# Mutating a nanobody against a fibronectin type III domain-containing protein

The target is a fibronectin type III domain-containing protein from a Chitinophagaceae bacterium.

Target sequence, possibly one domain of the protein: MKNFLLLLCVIASVAATPNPLKPELLAAKASSSLTPAFQNLHLHKQGRGVKLQWTINEASAVTSFTIESTYEDPGDIYSNWTVKMNIPSDNKRINMCSDVQNIYQGQVYYRITAHTTGGDIVSEPIPLFID

Starting nanobody, numbered sequentially rather than by an antibody scheme: QVQLQESGGGLVQAGGSLRLSCAASGTTSIINRMGWYRQAPGKEREFVAAIYYGGITYYADSVKGRFTISRDNAKNTVYLQMNSLKPEDTAVYYCAVILAGQRSSKEDAYWGQGTQVTVSS

Every structure and binding outcome here comes from computation, and none has been measured.

Mutant 1. Asn32Tyr+Ala at position 104, written Asn32Tyr+Ser104Ala, changes the binder's CDR1 and CDR3 loops. The starting nanobody has no reliable placement on the target, so neither old residue has assignable contacts. Introduced into the starting sequence, the pair produces a predicted gain in binding. Tyr32 lies against target Val122 and Ser123 and hydrogen-bonds to the Ser123 backbone, while the Ala104 backbone bonds to target Arg111. The aromatic ring may supply an anchor, though neither mutation can be credited alone. This mutant becomes the parent sequence.

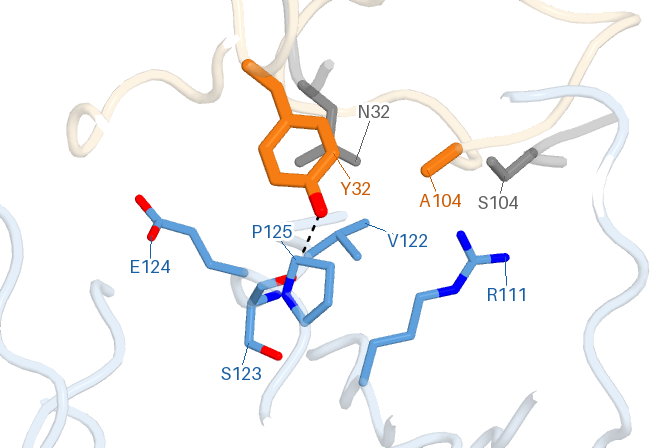
Asn32Tyr+Ser104Ala near target Arg111, Val122 and Ser123, with old side chains gray, new ones orange and target residues blue. Only one of the repeated predictions is pictured each time, with dashes for its possible hydrogen bonds; some don't hold up in repeat predictions, and the text doesn't count them.

Mutant 2. Arg33Ser+Ala50Phe alters two residues facing one target loop. Arg33 in CDR1 hydrogen-bonds to the backbone of target Gly75 and leans on Ile77, and Ala50 in CDR2 rests on that same glycine. This variant is expected to bind less tightly than the parent sequence, and it no longer docks convincingly. Phenylalanine may be too bulky for this spot, or serine too short to reach the loop.

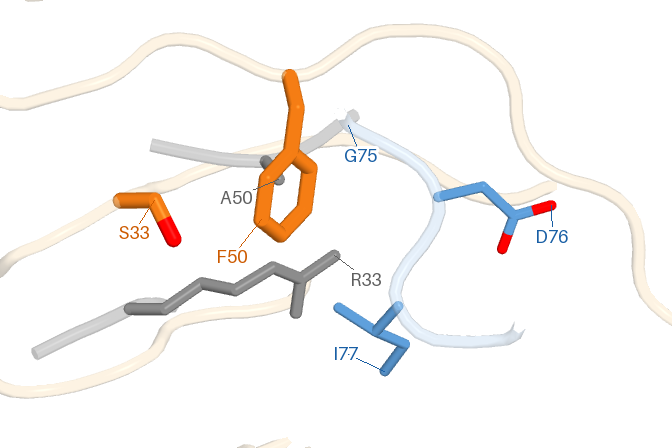
Arg33Ser+Ala50Phe beside target Gly75, Asp76 and Ile77.

Mutant 3. Ile98Tyr+Gly101Tyr puts two rings into CDR3, where Ile98 grazes target Ile77 and Gly101 shares a backbone-to-backbone hydrogen bond with target Asp120. With both engineered in, the target is predicted to find the nanobody a looser partner. No dependable binding position emerges. The rings may crowd the interface, or the loop may need glycine's flexibility.

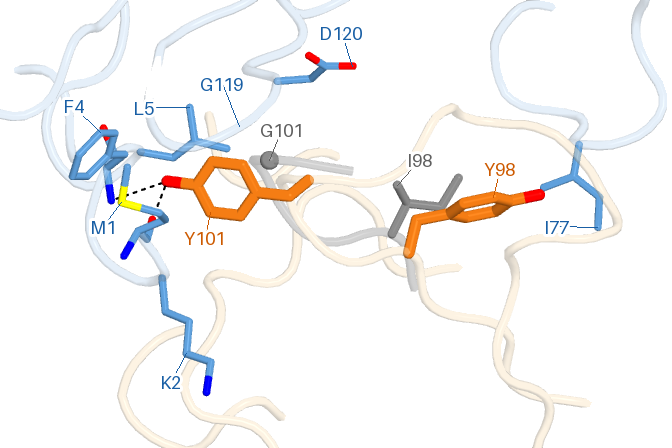
Ile98Tyr+Gly101Tyr with target residues including Ile77, Gly119 and Asp120.

Mutant 4. Tyr32Asn+Gly101Pro reverts the CDR1 tyrosine that contacts target Val122 and Ser123, and replaces the CDR3 glycine bonded to target Asp120. Once both are introduced, the nanobody becomes a weaker binder in the prediction, and its placement is uncertain. Either mutation could be responsible: asparagine offers less packing surface, while proline restricts the backbone and has no amide hydrogen to donate.

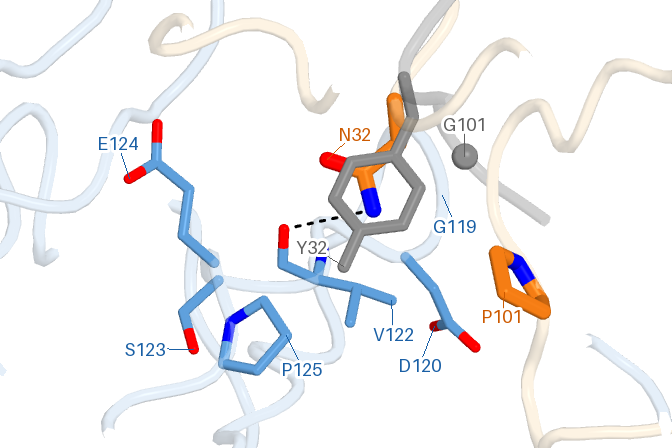
Tyr32Asn+Gly101Pro near target Asp120, Val122 and Ser123.

Mutant 5. Arg33Gln changes only the CDR1 arginine that touches target Ile77 and bonds to the Gly75 backbone. The variant is predicted to gain a great deal of affinity. Gln33 keeps the hydrogen bond but gives up the Ile77 contact. Elsewhere, binder Tyr58 settles against target Tyr109, and binder Tyr37 loses a hydrogen bond to target Asp76. A smaller, neutral side chain that still reaches the backbone probably fits this loop more comfortably. Gln33 is carried forward.

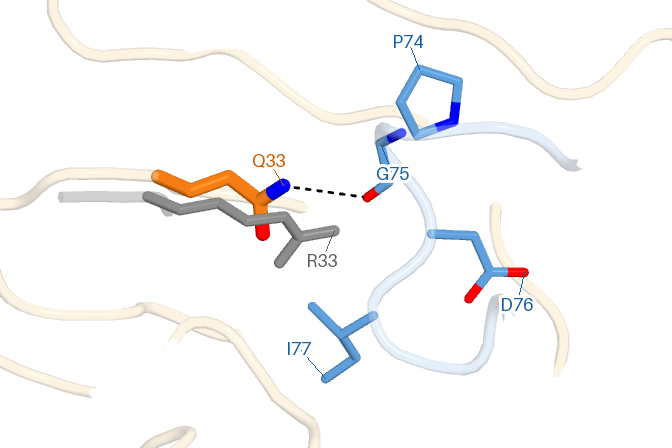
Arg33Gln beside target Pro74, Gly75, Asp76 and Ile77.

Mutant 6. Tyr52Gln replaces a CDR2 tyrosine that hydrogen-bonds to the backbone of target Pro74 and lies across Glu124 and Pro125. Frankly, the mutant looks like a step backward in predicted binding. Gln52 only brushes Pro125 and the nanobody shifts. Some new packing appears, but binder Tyr32 and Gly54 lose their hydrogen bonds to target Ser123 and Glu124, respectively. The tyrosine seems to position the binder by bridging two target loops.

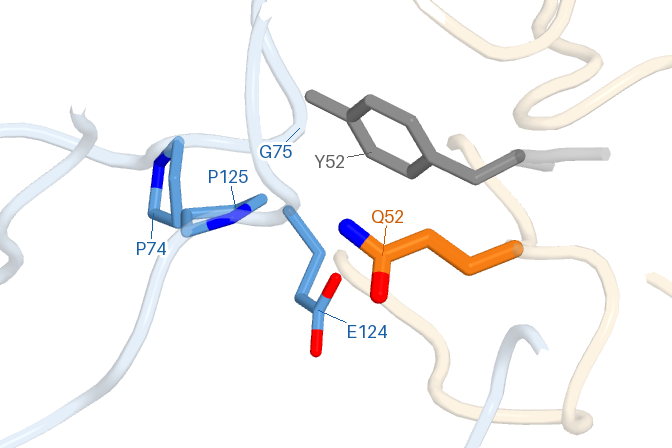
Tyr52Gln with target Pro74, Gly75, Glu124 and Pro125.

Mutant 7. Ala50Glu+Gln102Leu changes the CDR2 alanine resting on target Gly75 and a CDR3 glutamine that skims target Asp120 and Val122. Introduced into the parent sequence, the pair produces a large loss in computed binding, leaving no credible docked arrangement. Both mutants that enlarge position 50 have now lost their placement, which suggests a tight space where burying a charge would be especially costly. Neither tests that position alone, however.

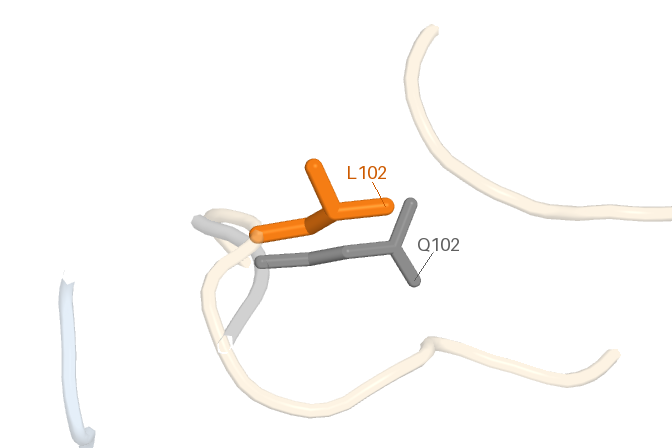
Gln102Leu, with no target residue near enough to be drawn.

Mutant 8. Tyr58Arg replaces a CDR2 ring nestled against target Pro74, Gly75, Tyr109 and Pro125. By prediction, this variant should bind less tightly than the parent sequence. Arg58 adds a salt bridge to target Asp73 and a hydrogen bond to Tyr109, but it leaves Pro125, and binder Ala104 comes off target Val122. New polar contacts must repay the cost of shedding water, and here they may be worth less than a ring's broad packing.

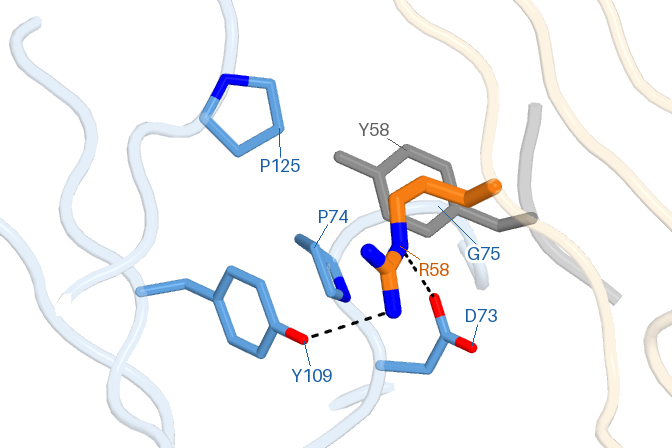
Tyr58Arg among target Asp73, Pro74, Gly75, Tyr109 and Pro125.

Mutant 9. Tyr52His puts a smaller ring at the CDR2 position linking the target's Pro74 backbone with Glu124 and Pro125. If it is engineered in, the target is expected to find the nanobody a far looser partner. His52 touches and hydrogen-bonds to Glu124 alone. The binder moves, gaining CDR3 contacts but losing the hydrogen bonds from its Tyr32 and Gly54 and its Tyr58 contact with target Tyr109. Histidine is probably too short to span both loops.

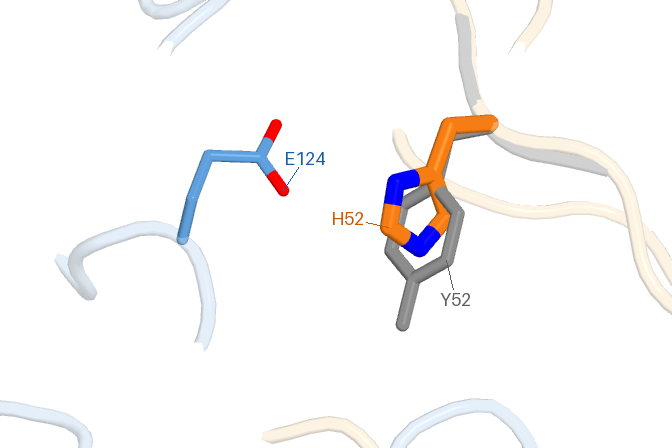
Tyr52His beside target Glu124, with the old binder laid onto the new pose.

Mutant 10. Lys106Arg exchanges positive residues in CDR3, where the lysine lies along target Ile77 and Tyr78. Once it is introduced, the modelled nanobody becomes neither a noticeably tighter nor a weaker binder. Arg106 preserves both contacts and adds a hydrogen bond to the Tyr78 backbone. Either long side chain apparently supplies the packing, and the extra bond brings no clear benefit. The parent sequence keeps Lys106.

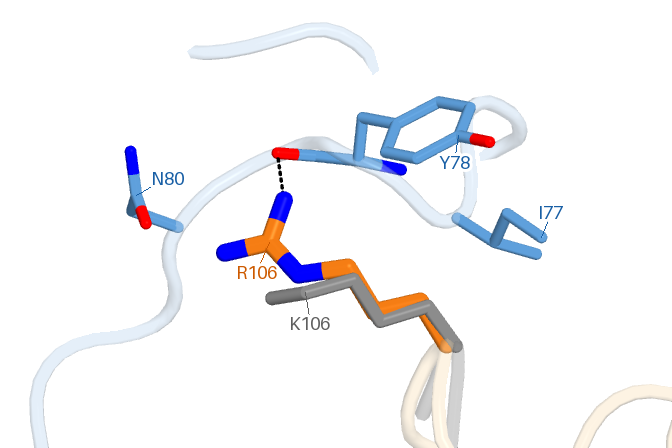
Lys106Arg near target Ile77, Tyr78 and Asn80.

Mutant 11. Tyr52Thr+Tyr58Trp changes two CDR2 tyrosines. Both contact target Pro74 and Pro125, with Tyr52 also reaching Glu124, and Tyr58 reaching Gly75 and Tyr109. The variant is predicted to lose affinity. Thr52 makes no lasting contact, and Trp58 keeps most of the old packing but misses Tyr109. The binder shifts, and its Tyr32 and Gly54 hydrogen bonds disappear again. This echoes the earlier mutations at position 52, although tryptophan may share the blame.

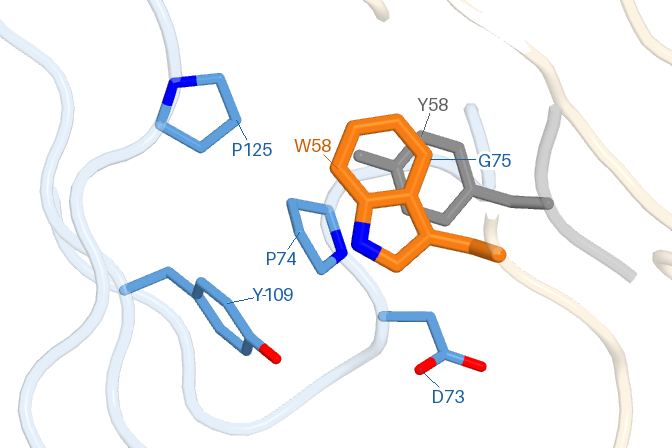
Tyr58Trp among target Asp73, Pro74, Gly75, Tyr109 and Pro125.

Mutant 12. Arg103Glu reverses the charge of a CDR3 residue in glancing contact with target Asp120. On the computed evidence, this mutant looks like a step backward. Glu103 still just reaches Asp120, while binder Ala104 loses its contact with target Val122. Repulsion from the acidic target surface is plausible, but such sparse contacts do not settle the cause.

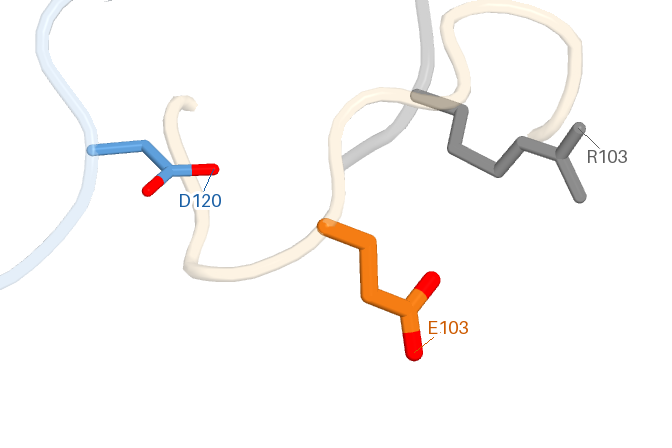
Arg103Glu near target Asp120, with the old binder superimposed on the new pose.

Mutant 13. Gly54Ser adds a small side chain in CDR2, where the glycine backbone hydrogen-bonds to target Glu124. Introduced into the parent sequence, it produces a gain in predicted binding. Ser54 retains that bond and makes another to Glu124. The nanobody repositions, so that its Tyr53 backbone also bonds to Glu124 while its Ala104 leaves target Val122. Surrounding the glutamate with hydrogen-bond donors likely explains the gain, and Ser54 joins the parent sequence.

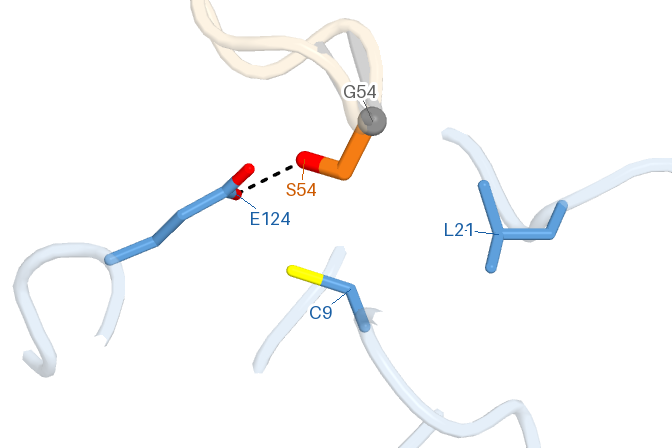
Gly54Ser with target Cys9, Leu21 and Glu124, with the old binder laid onto the new pose.

Mutant 14. Gln102Val replaces a CDR3 glutamine that now only grazes target Val122. The variant is expected to bind about as well as the parent sequence. The binder shifts, and Val102 makes a similarly marginal contact with target Asp120. Neither side chain seems to contribute much, and Gln102 stays. This tolerance also makes Ala50Glu the likelier culprit in mutant 7.

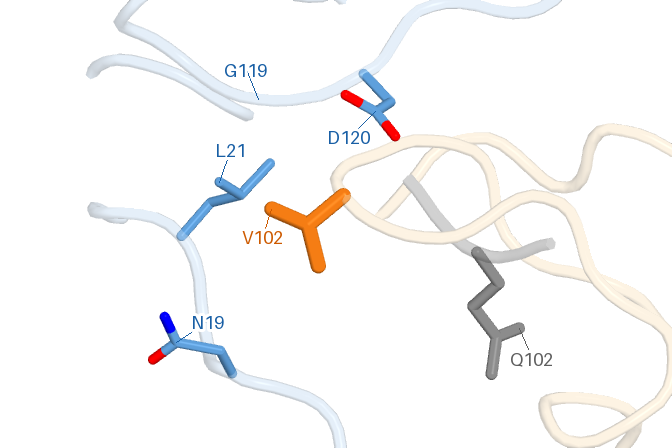
Gln102Val near target Asn19, Leu21, Gly119 and Asp120, with the old binder overlaid on the new pose.

Mutant 15. Tyr52Trp enlarges the CDR2 ring that covers target Glu124 and Pro125 and bonds to the Pro74 backbone. With this mutation built in, the target is predicted to find the binder a looser partner. Trp52 keeps the packing but lacks the hydrogen bond. As the binder moves, its Tyr53 loses the bond to Glu124 and its Tyr58 leaves target Gly75. Aromatic bulk alone appears insufficient, since every replacement for Tyr52 has lost the Pro74 bond.

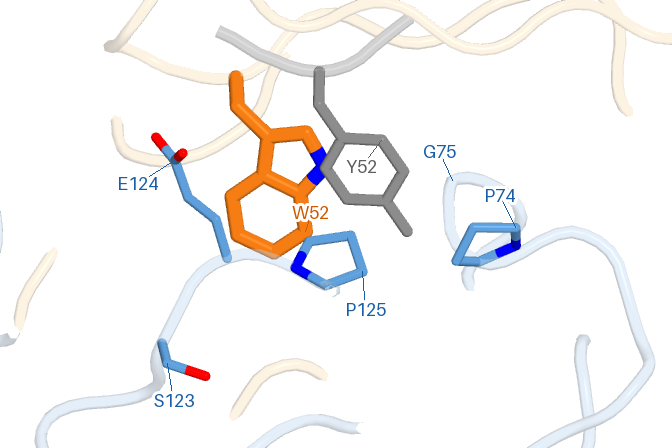
Tyr52Trp with target Pro74, Gly75, Ser123, Glu124 and Pro125.

Mutant 16. Ile30Met+Ile56Gln changes a CDR1 isoleucine with no consistent target contact and a CDR2 isoleucine that scarcely meets target Glu124. Once the pair is introduced, the nanobody becomes a tighter binder in the prediction. Met30 reaches target Leu34, Thr35 and Pro36, and Gln56 hydrogen-bonds to Glu124 and the Pro125 backbone. Binder Tyr53 also meets Pro36, and binder Arg103 forms a salt bridge with target Glu68. Flexible methionine plausibly suits the largely nonpolar patch, and glutamine the polar one, but their contributions cannot be separated. Both are carried forward.

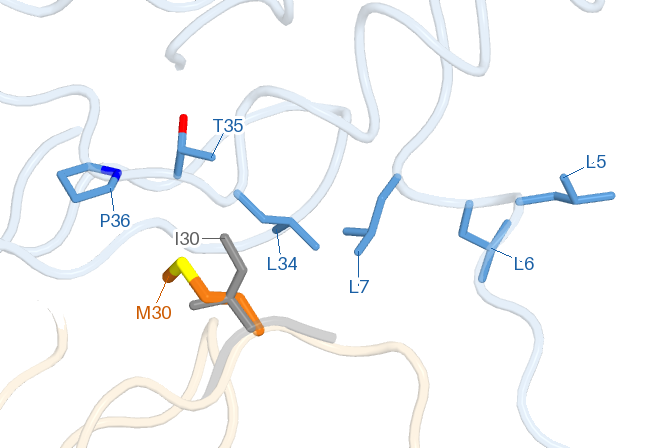
Ile30Met with target residues including Leu34, Thr35 and Pro36.

Mutant 17. Ser29Phe+Arg103Pro alters a CDR1 serine without a stable contact and the CDR3 arginine that now pairs with target Glu68 and lies against Val122 and the like-charged Arg111. The variant is predicted to lose affinity. Phe29 merely brushes target Leu26, as Pro103 does Asp120. The binder shifts, breaking its Tyr53 contact with target Pro36 and its Lys106 backbone bond to target Ile77. As in mutant 12, losing the arginine may matter, though proline's rigidity or the new ring could also contribute.

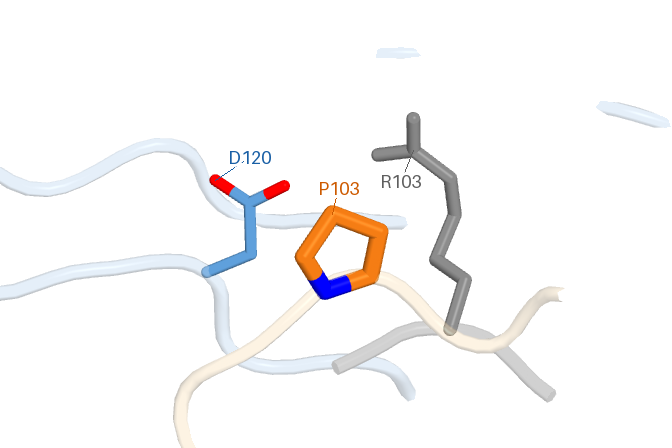
Arg103Pro near target Asp120, with the old binder laid onto the new pose.

The best design overall is mutant 16, which carries Ile30Met+Asn32Tyr+Arg33Gln+Gly54Ser+Ile56Gln+Ser104Ala. Its interface is modelled with confidence, and it is predicted to bind far better than the starting nanobody.

Final sequence: QVQLQESGGGLVQAGGSLRLSCAASGTTSMIYQMGWYRQAPGKEREFVAAIYYSGQTYYADSVKGRFTISRDNAKNTVYLQMNSLKPEDTAVYYCAVILAGQRASKEDAYWGQGTQVTVSS

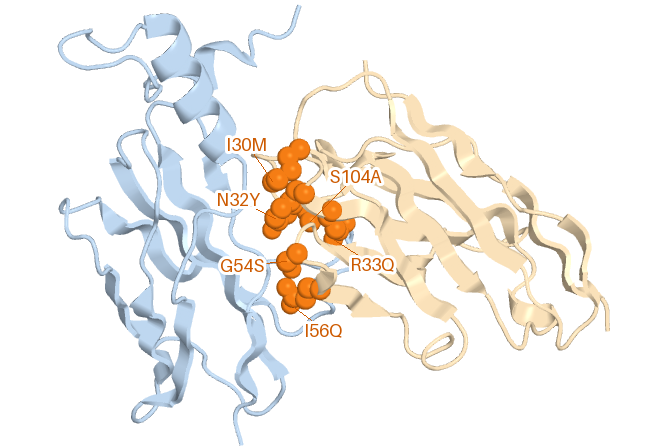
The whole final complex, with the target pale blue, the binder pale orange and side chains that differ from the start as orange spheres.

The predictions favor a binder that grips two stretches of this target together, Asp73 to Tyr78 and Val122 to Pro125. Binder Tyr52 links them, and glutamine, histidine and tryptophan each fare worse in its place. Tyrosine is also preferred at binder position 58, against target Pro74, Gly75 and Tyr109.

Along the first stretch, the predictions favor neutral glutamine over arginine at binder position 33, and probably a small residue at 50. Framework residues Tyr37, Phe47 and Trp111 add aromatic packing, though they are untested, and either lysine or arginine serves at 106. Along the second stretch, they favor neutral hydrogen-bond donors around target Glu124, most clearly binder Ser54. Binder Gln56 at that site, Tyr32 on target Val122 and Ser123, and Met30 on the target's Leu34 to Pro36 patch all look useful, with the caution that each arrives in a double mutant.

The predictions argue against replacing binder Tyr52, trading the Tyr58 ring for a salt bridge, or making position 103 acidic. Less certainly, they disfavor bulk or charge at 50, large rings at 98 and 101, and proline at 101 or 103. An added hydrogen bond or salt bridge does not guarantee better predicted binding, so each should be weighed against the contacts it disturbs.